# Designing a minibinder against a Bacteroidota translational machinery protein

The target is a translational machinery protein from Bacteroidota, or possibly one domain of it.

Target sequence: MMKVINKPDDLRLFCNQTKQPMKYQNKKVAGVWIDHDHAYIIRSSDYKSNGLFEIQEKIKADHHPEHSGSEHTFHQKQAQEQHKFFSALTSHLNQADALYIFGPGKAQEQLRNYLIEDKQYKNKEIVTGTAQHQTPNQLIAQVREHFYHN

Starting binder: MSEREEYEEGIKELIFQIEWYANYIRAKIYNFLYFMEDYEEYYKKYPDDSEALLKLFEEKEKKLYEDISFALNMMAEILEVIAQALEIIKQ

Predicted structure:
């Protein structure tokens, strides 16, 4: 049915109706797929929610190829490796206003908990999720759907 | 603000929204193209799974049509309202 505009308030109300699907229109957005070994930073080149999402960065955690030493030393190395891995991610994420962090295990929640302790991330929206599919195309699609479906 | 200025502000907002809905359509098309790449790779490896894959393809195709139709309808309404507002400003 055709809309009829007779006064400025009619136009204002129409504009408000038509922008309801545009939650992220003025936000810089990025997705992060993460497990214990890898993180993929998924965003458009200018961080726009309506841009062309691509895997912009691939960050790999450093691992020792074999276990050595005592159980105590092994756990210290794992904690240091995780901290170094998450720390490396912060420089890739700090420009975003909204983050979607997802993965197959616990790493997405661990990264969220790491980031929320940083004052630079205090005002950022951080949403976590699970990954059902792991092809690069599936990762990109999941990020795009999150920012265009919400 | 004058009535003319209020109409002009609304038109500028609606022009921005047209661009947003166009990009929405582009994003939905790219998601479908990415799905098609994965679908073709899987079907080559496992052609005997074809009925389940075909059903998934048809569901994704229908969803794409629905999403594009939604955005096109929104854009059509927006363009009509812009035209009405321009006619009012024209005096």
């Amino acid at each position: 049915m055709m809309k009829v505009i007779n006064k400025p308030d009619d136009l204002r109300l129409f504009c408000n109706q038509t922008k309801q699907p545009m939650k992220y229109q003025n936000k810089k957005v990025a997705g992060v797929w993460i497990d214990h070994d890898h993180a993929y930073i998924i965003r458009s080149s200018d961080y726009k929610s309506n841009g062309l999402f691509e895997i912009q960065e691939k960050i790999k955690a450093d691992h020792h190829p074999e276990h050595s030493g005592s159980e105590h030393t092994f756990h210290q190395k794992q904690a240091q490796e995780q901290h170094k891995f998450f720390s490396a991610l912060t420089s890739h994420l700090n420009q975003a206003d909204a983050l979607y962090i997802f993965g197959p295990g616990k790493a997405q929640e661990q990264l969220r908990n790491y980031l929320i302790e940083d004052k630079q991330y205090k005002n950022k929206e951080i949403v976590t999720g699970t990954a059902q599919h792991q092809t690069p195309n599936q990762l990109i699609a999941q990020v795009r759907e999150h920012f265009y479906h919400n | 603000m004058s009535e003319r200025e209020e109409y002009e502000e609304g038109i500028k907002e609606l022009i921005f929204q047209i661009e947003w809905y166009a990009n929405y359509i582009r994003a939905k098309i790219y998601n479908f193209l990415y799905f098609m790449e994965d679908y073709e790779e899987y079907y080559k490896k496992y052609p005997d799974d074809s009925e389940a894959l075909l059903k998934l393809f048809e569901e994704k195709e229908k969803k794409l049509y629905e999403d594009i139709s939604f955005a096109l309808n929104m854009m059509a309404e927006i363009l009509e309202v812009i035209a009405q507002a321009l006619e009012i400003i024209k005096q």

Nothing here is measured experimentally: all structures and binding effects are computational predictions.

## 1. I15L

Would I15L loosen the binder's hold on the target? Unlikely; the predicted hold stays about the same. Neither isoleucine nor leucine makes steady target contact at this position in the first helix. The starting design remains the incumbent.

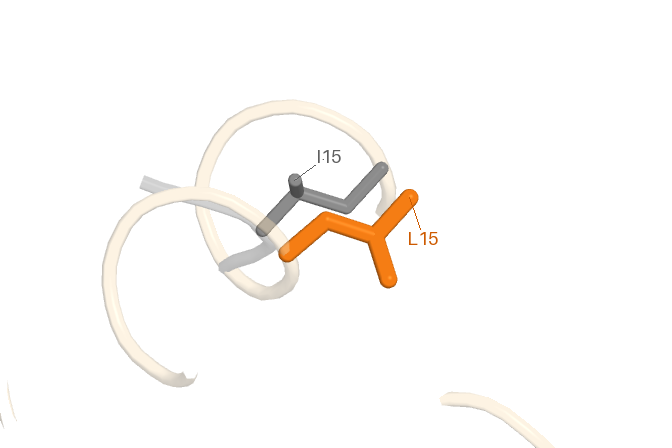
I15L, with the old side chain in gray and the new in orange; target residues, blue in these close-ups, are too distant to appear here. Dashes in these pictures mark polar contacts in a single prediction; the text counts only contacts that most of the models share.

## 2. Y30L and P47G

Say we engineer Y30L and P47G into the binder: gain, loss, or no real change? A predicted gain, and this mutant becomes the incumbent. In the first helix, Tyr30 rests against the target's Leu52, whereas Leu30 lies against its Arg144, whose long stem can suit a hydrophobic neighbor. The binder's Arg26 takes up contact with Leu52. Loop position 47 has no steady target contact either way, but the mutations arrive together, so neither can claim the credit.

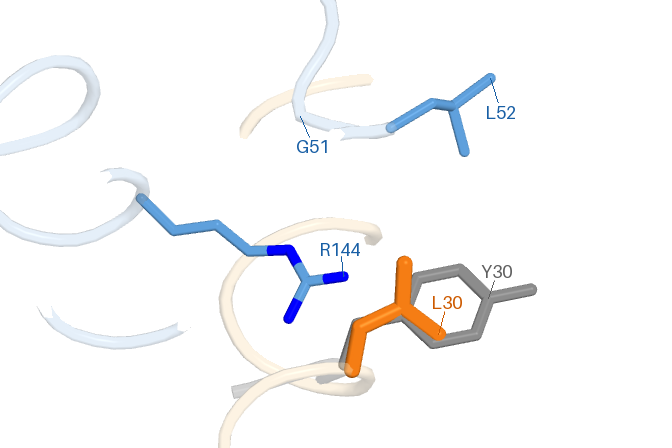
Y30L with the target's Gly51, Leu52 and Arg144.

## 3. E37T

Does E37T compromise binding? Yes, according to the prediction. Glu37, in the first helix, hydrogen-bonds to the target's Asn137, while threonine only grazes it, probably because it is too short. We keep Glu37.

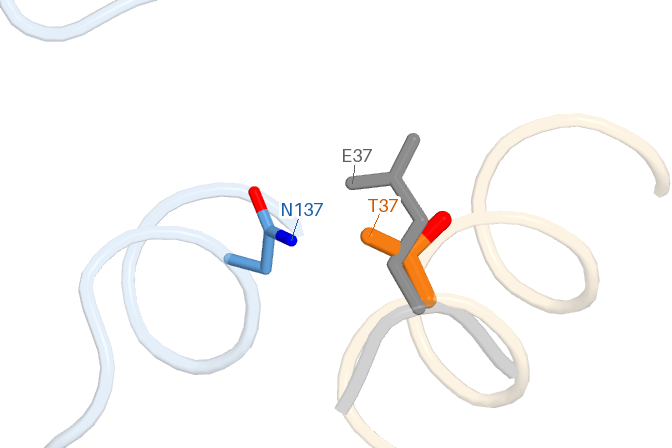
E37T with the target's Asn137.

## 4. L14I

Would L14I make the binder better? Probably not; the model looks worse, and Leu14 stays. Both side chains sit against the target's Phe14 and Cys15, although the binder's neighboring Glu13 loses touch with Cys15. The contacts explain little, but isoleucine branches closer to the backbone and may fit this hydrophobic patch less comfortably.

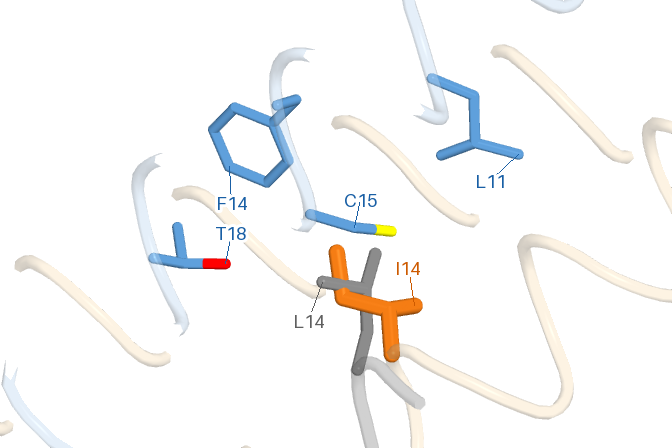
L14I with the target's Leu11, Phe14, Cys15 and Thr18.

## 5. Y34D

Is the Y34D mutant an upgrade or a downgrade? Neither; it is a predicted sideways move. In the first helix, Tyr34 hydrogen-bonds to the target's Glu54 and leans on Asn137, Ile140 and Arg144. Aspartate gives up Glu54 and Ile140, preserves the backbone hydrogen bond to Asn137 and forms a salt bridge with Arg144. The charge pair may offset what the ring supplied. The incumbent stands.

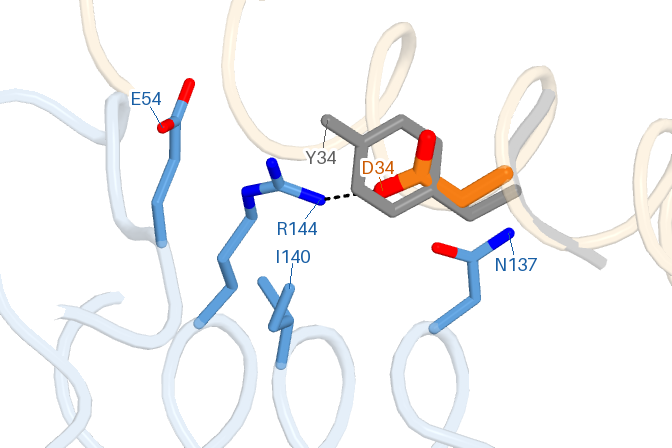
Y34D with the target's Glu54, Asn137, Ile140 and Arg144.

## 6. L14V and E77Q

Would L14V with E77Q weaken the hold on the target? Yes, the prediction says so, and we keep neither. Val14 still meets the target's Cys15 but no longer reaches its Phe14. In the second helix, Gln77 settles against that phenylalanine, which Glu77 only brushes. Lost hydrophobic packing is a plausible cause, though this pair alone cannot establish it.

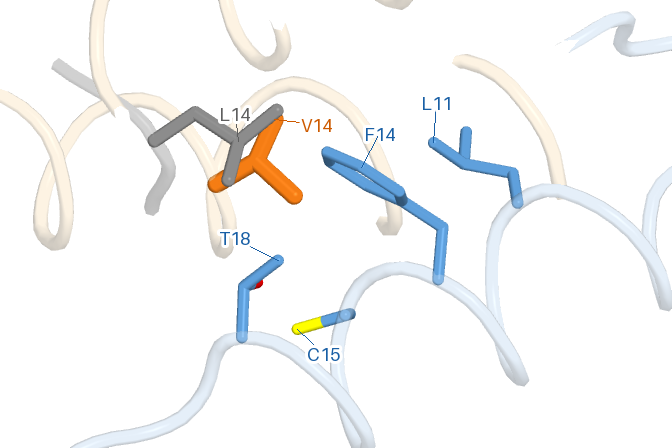
L14V with the target's Leu11, Phe14, Cys15 and Thr18.

## 7. G10A

Suppose we introduce G10A: does binding rise, fall or hold steady? It is predicted to fall, so Gly10 stays. Glycine in the first helix scarcely meets the target's Leu11 and Cys15, while alanine presses on Leu11. Why should added contact hurt? Perhaps the methyl group crowds a close approach between the helices; farther along, the binder's Asn31 loses its hydrogen bond to the target's Ala141 backbone.

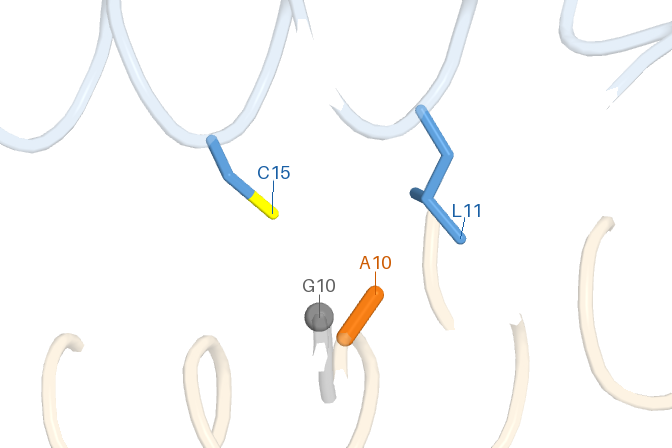
G10A with the target's Leu11 and Cys15.

## 8. E77Q

Does E77Q on its own compromise binding? No, predicted binding is intact but no better, and the incumbent stands. Glu77 skims the target's Met1, Lys3 and Phe14; neutral Gln77 rests on Phe14. This points to L14V as the likely liability in the sixth mutant.

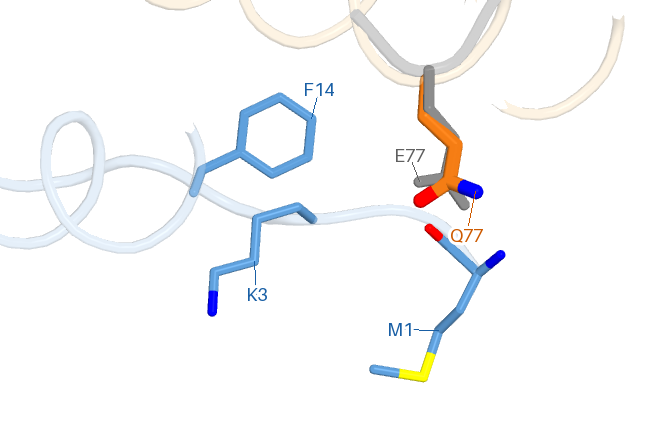
E77Q with the target's Met1, Lys3 and Phe14.

## 9. L14A and R26Q

Would L14A and R26Q together improve the binder? Probably not; the model looks far worse, and both are dropped. Ala14 loses the target's Phe14 and hardly reaches Cys15. Farther along the first helix, Arg26 hydrogen-bonds to the backbone of the target's Asn50 and lies against Leu52, whereas Gln26 only brushes Leu52. Both shorter side chains surrender contacts, and we cannot divide the blame.

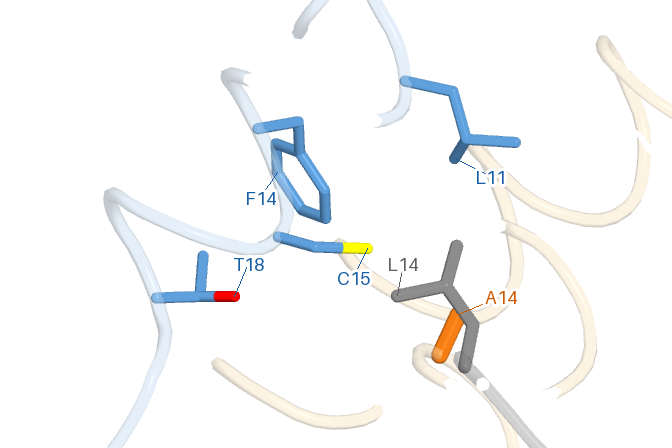
L14A with the target's Leu11, Phe14, Cys15 and Thr18.

## 10. L14I and E80I

Is the mutant with L14I and E80I an upgrade or a downgrade? A large predicted downgrade, so the incumbent stays. Ile14 again contacts the target's Phe14 and Cys15. In the second helix, Ile80 packs against the target's Met2, which Glu80 hardly meets. Since L14I alone costs less, E80I seems to add harm in this combination, though its new contact does not explain why.

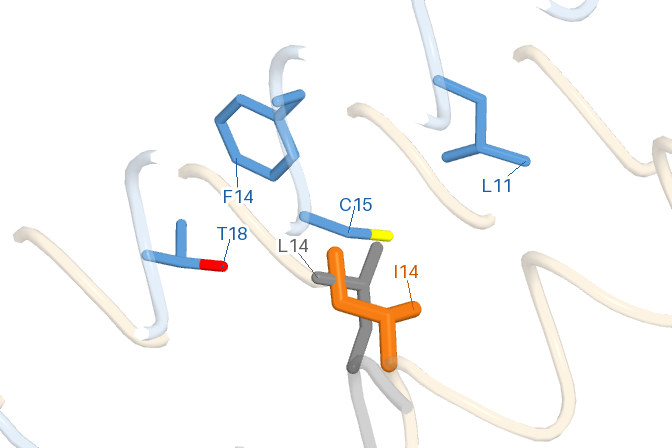
L14I with the target's Leu11, Phe14, Cys15 and Thr18.

## 11. K45S

Would K45S loosen the binder's grip? Yes, it is expected to, and Lys45 stays. Neither side chain contacts the target steadily, so the cause is unclear. Serine is less favorable in helices and might unsettle the end of the first one.

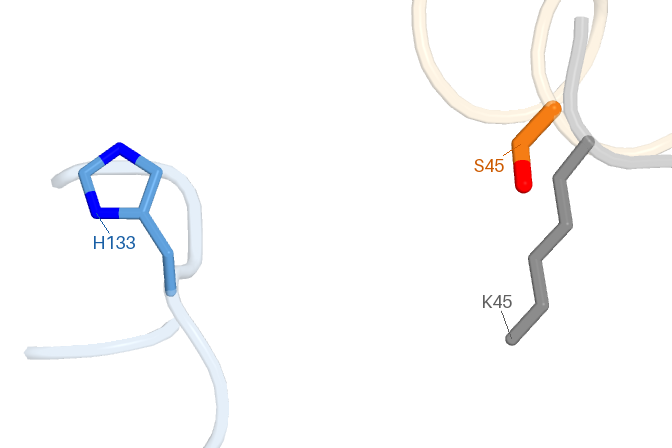
K45S with the target's His133.

## 12. Y34V

Say we put Y34V into the binder: gain, loss, or no real change? A predicted gain, giving a new incumbent. Valine gives up the tyrosine's hydrogen bonds and its contacts with the target's Ile140 and Arg144, and nestles against Asn137, Gln138 and Ala141. The binder's Asp38 switches its hydrogen bond from the target's Thr135 to Gln138. Given that aspartate breaks even here, the ring appears dispensable, and a compact nonpolar group may fit this helical surface best.

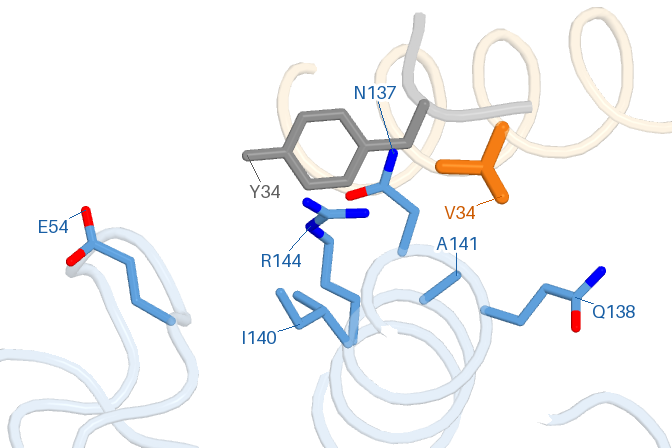
Y34V with the target's Glu54, Asn137, Gln138, Ile140, Ala141 and Arg144.

## 13. Y21F

Does Y21F compromise binding? No, computed binding is essentially unchanged, and we retain Tyr21. Removing the hydroxyl at this first-helix position costs a hydrogen bond to the backbone of the target's Thr18. The ring keeps Met22 and adds Pro21 on the target, which may compensate.

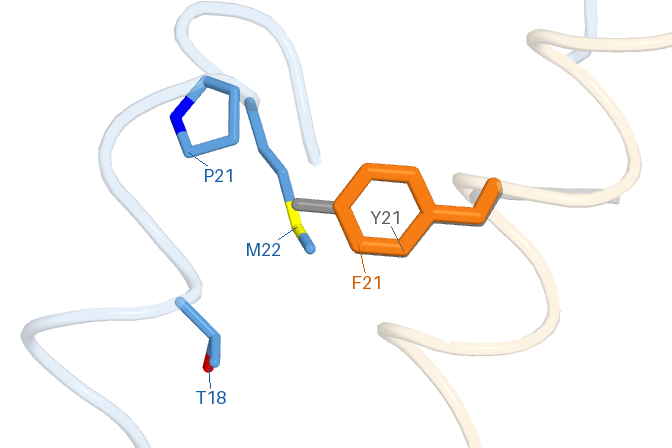
Y21F with the target's Thr18, Pro21 and Met22.

## 14. L30V

Would L30V make the binder better? Probably not; the prediction is worse, so Leu30 stays. Leucine lies against the target's Arg144, which the shorter valine only grazes. Since tyrosine here contacts the target's Leu52 instead, both reach and shape seem to matter.

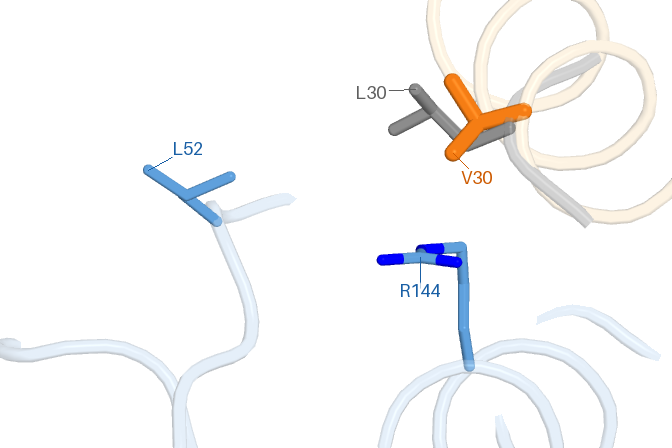
L30V with the target's Leu52 and Arg144.

## 15. F70W

Is the F70W mutant an upgrade or a downgrade? A predicted upgrade, and it becomes the incumbent. In the second helix, Phe70 rests on the target's Pro21. Tryptophan keeps that contact and extends to Asn150, so its broader ring probably helps by covering more surface.

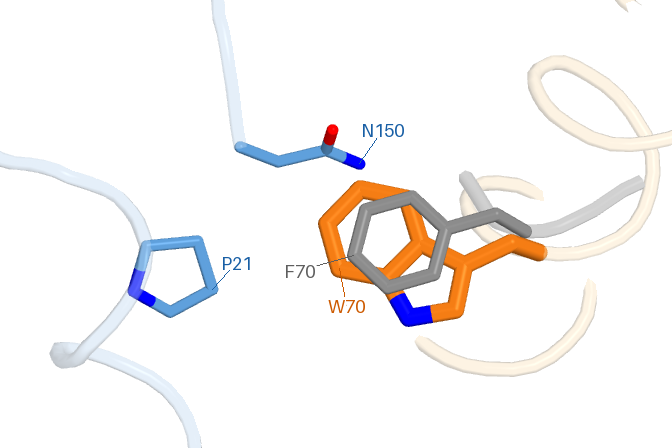
F70W with the target's Pro21 and Asn150.

## What this target wants

The best design carries Y30L, P47G, Y34V and F70W, and is predicted to bind far better than the start.

Final binder: MSEREEYEEGIKELIFQIEWYANYIRAKILNFLVFMEDYEEYYKKYGDDSEALLKLFEEKEKKLYEDISWALNMMAEILEVIAQALEIIKQ

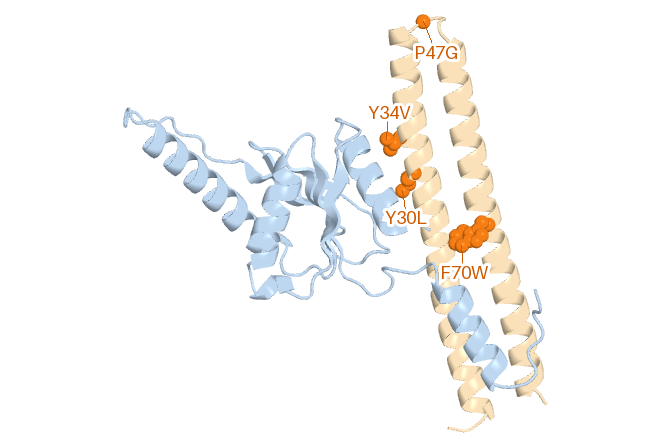
The final complex, with the target in pale blue, the binder in pale orange and the changed side chains as orange spheres.

The predictions favor binder side chains sized to their sites: Leu14 against the target's Phe14 and Cys15, Leu30 along its Arg144, compact Val34 beside Asn137, Gln138 and Ala141, and broad Trp70 across Pro21 and Asn150.

Other modelled contacts go untested by mutation. The binder's aromatic Trp20 and Tyr24 meet the target's Tyr148, and its hydrophobic Ile78 and Val81 cover Phe14. Among polar binder residues, Gln17 hydrogen-bonds to the target's Thr18, Asn31 to Arg144 and Glu145, and Gln84 to the backbone of Lys3 and Ile5, while Lys28 forms a salt bridge with Glu145.

On the binder, the predictions favor keeping Gly10, Glu37 and Lys45 and, less certainly, Arg26 and Glu80. They disfavor shorter or beta-branched side chains at position 14 and valine at 30, even where a substitution looks conservative.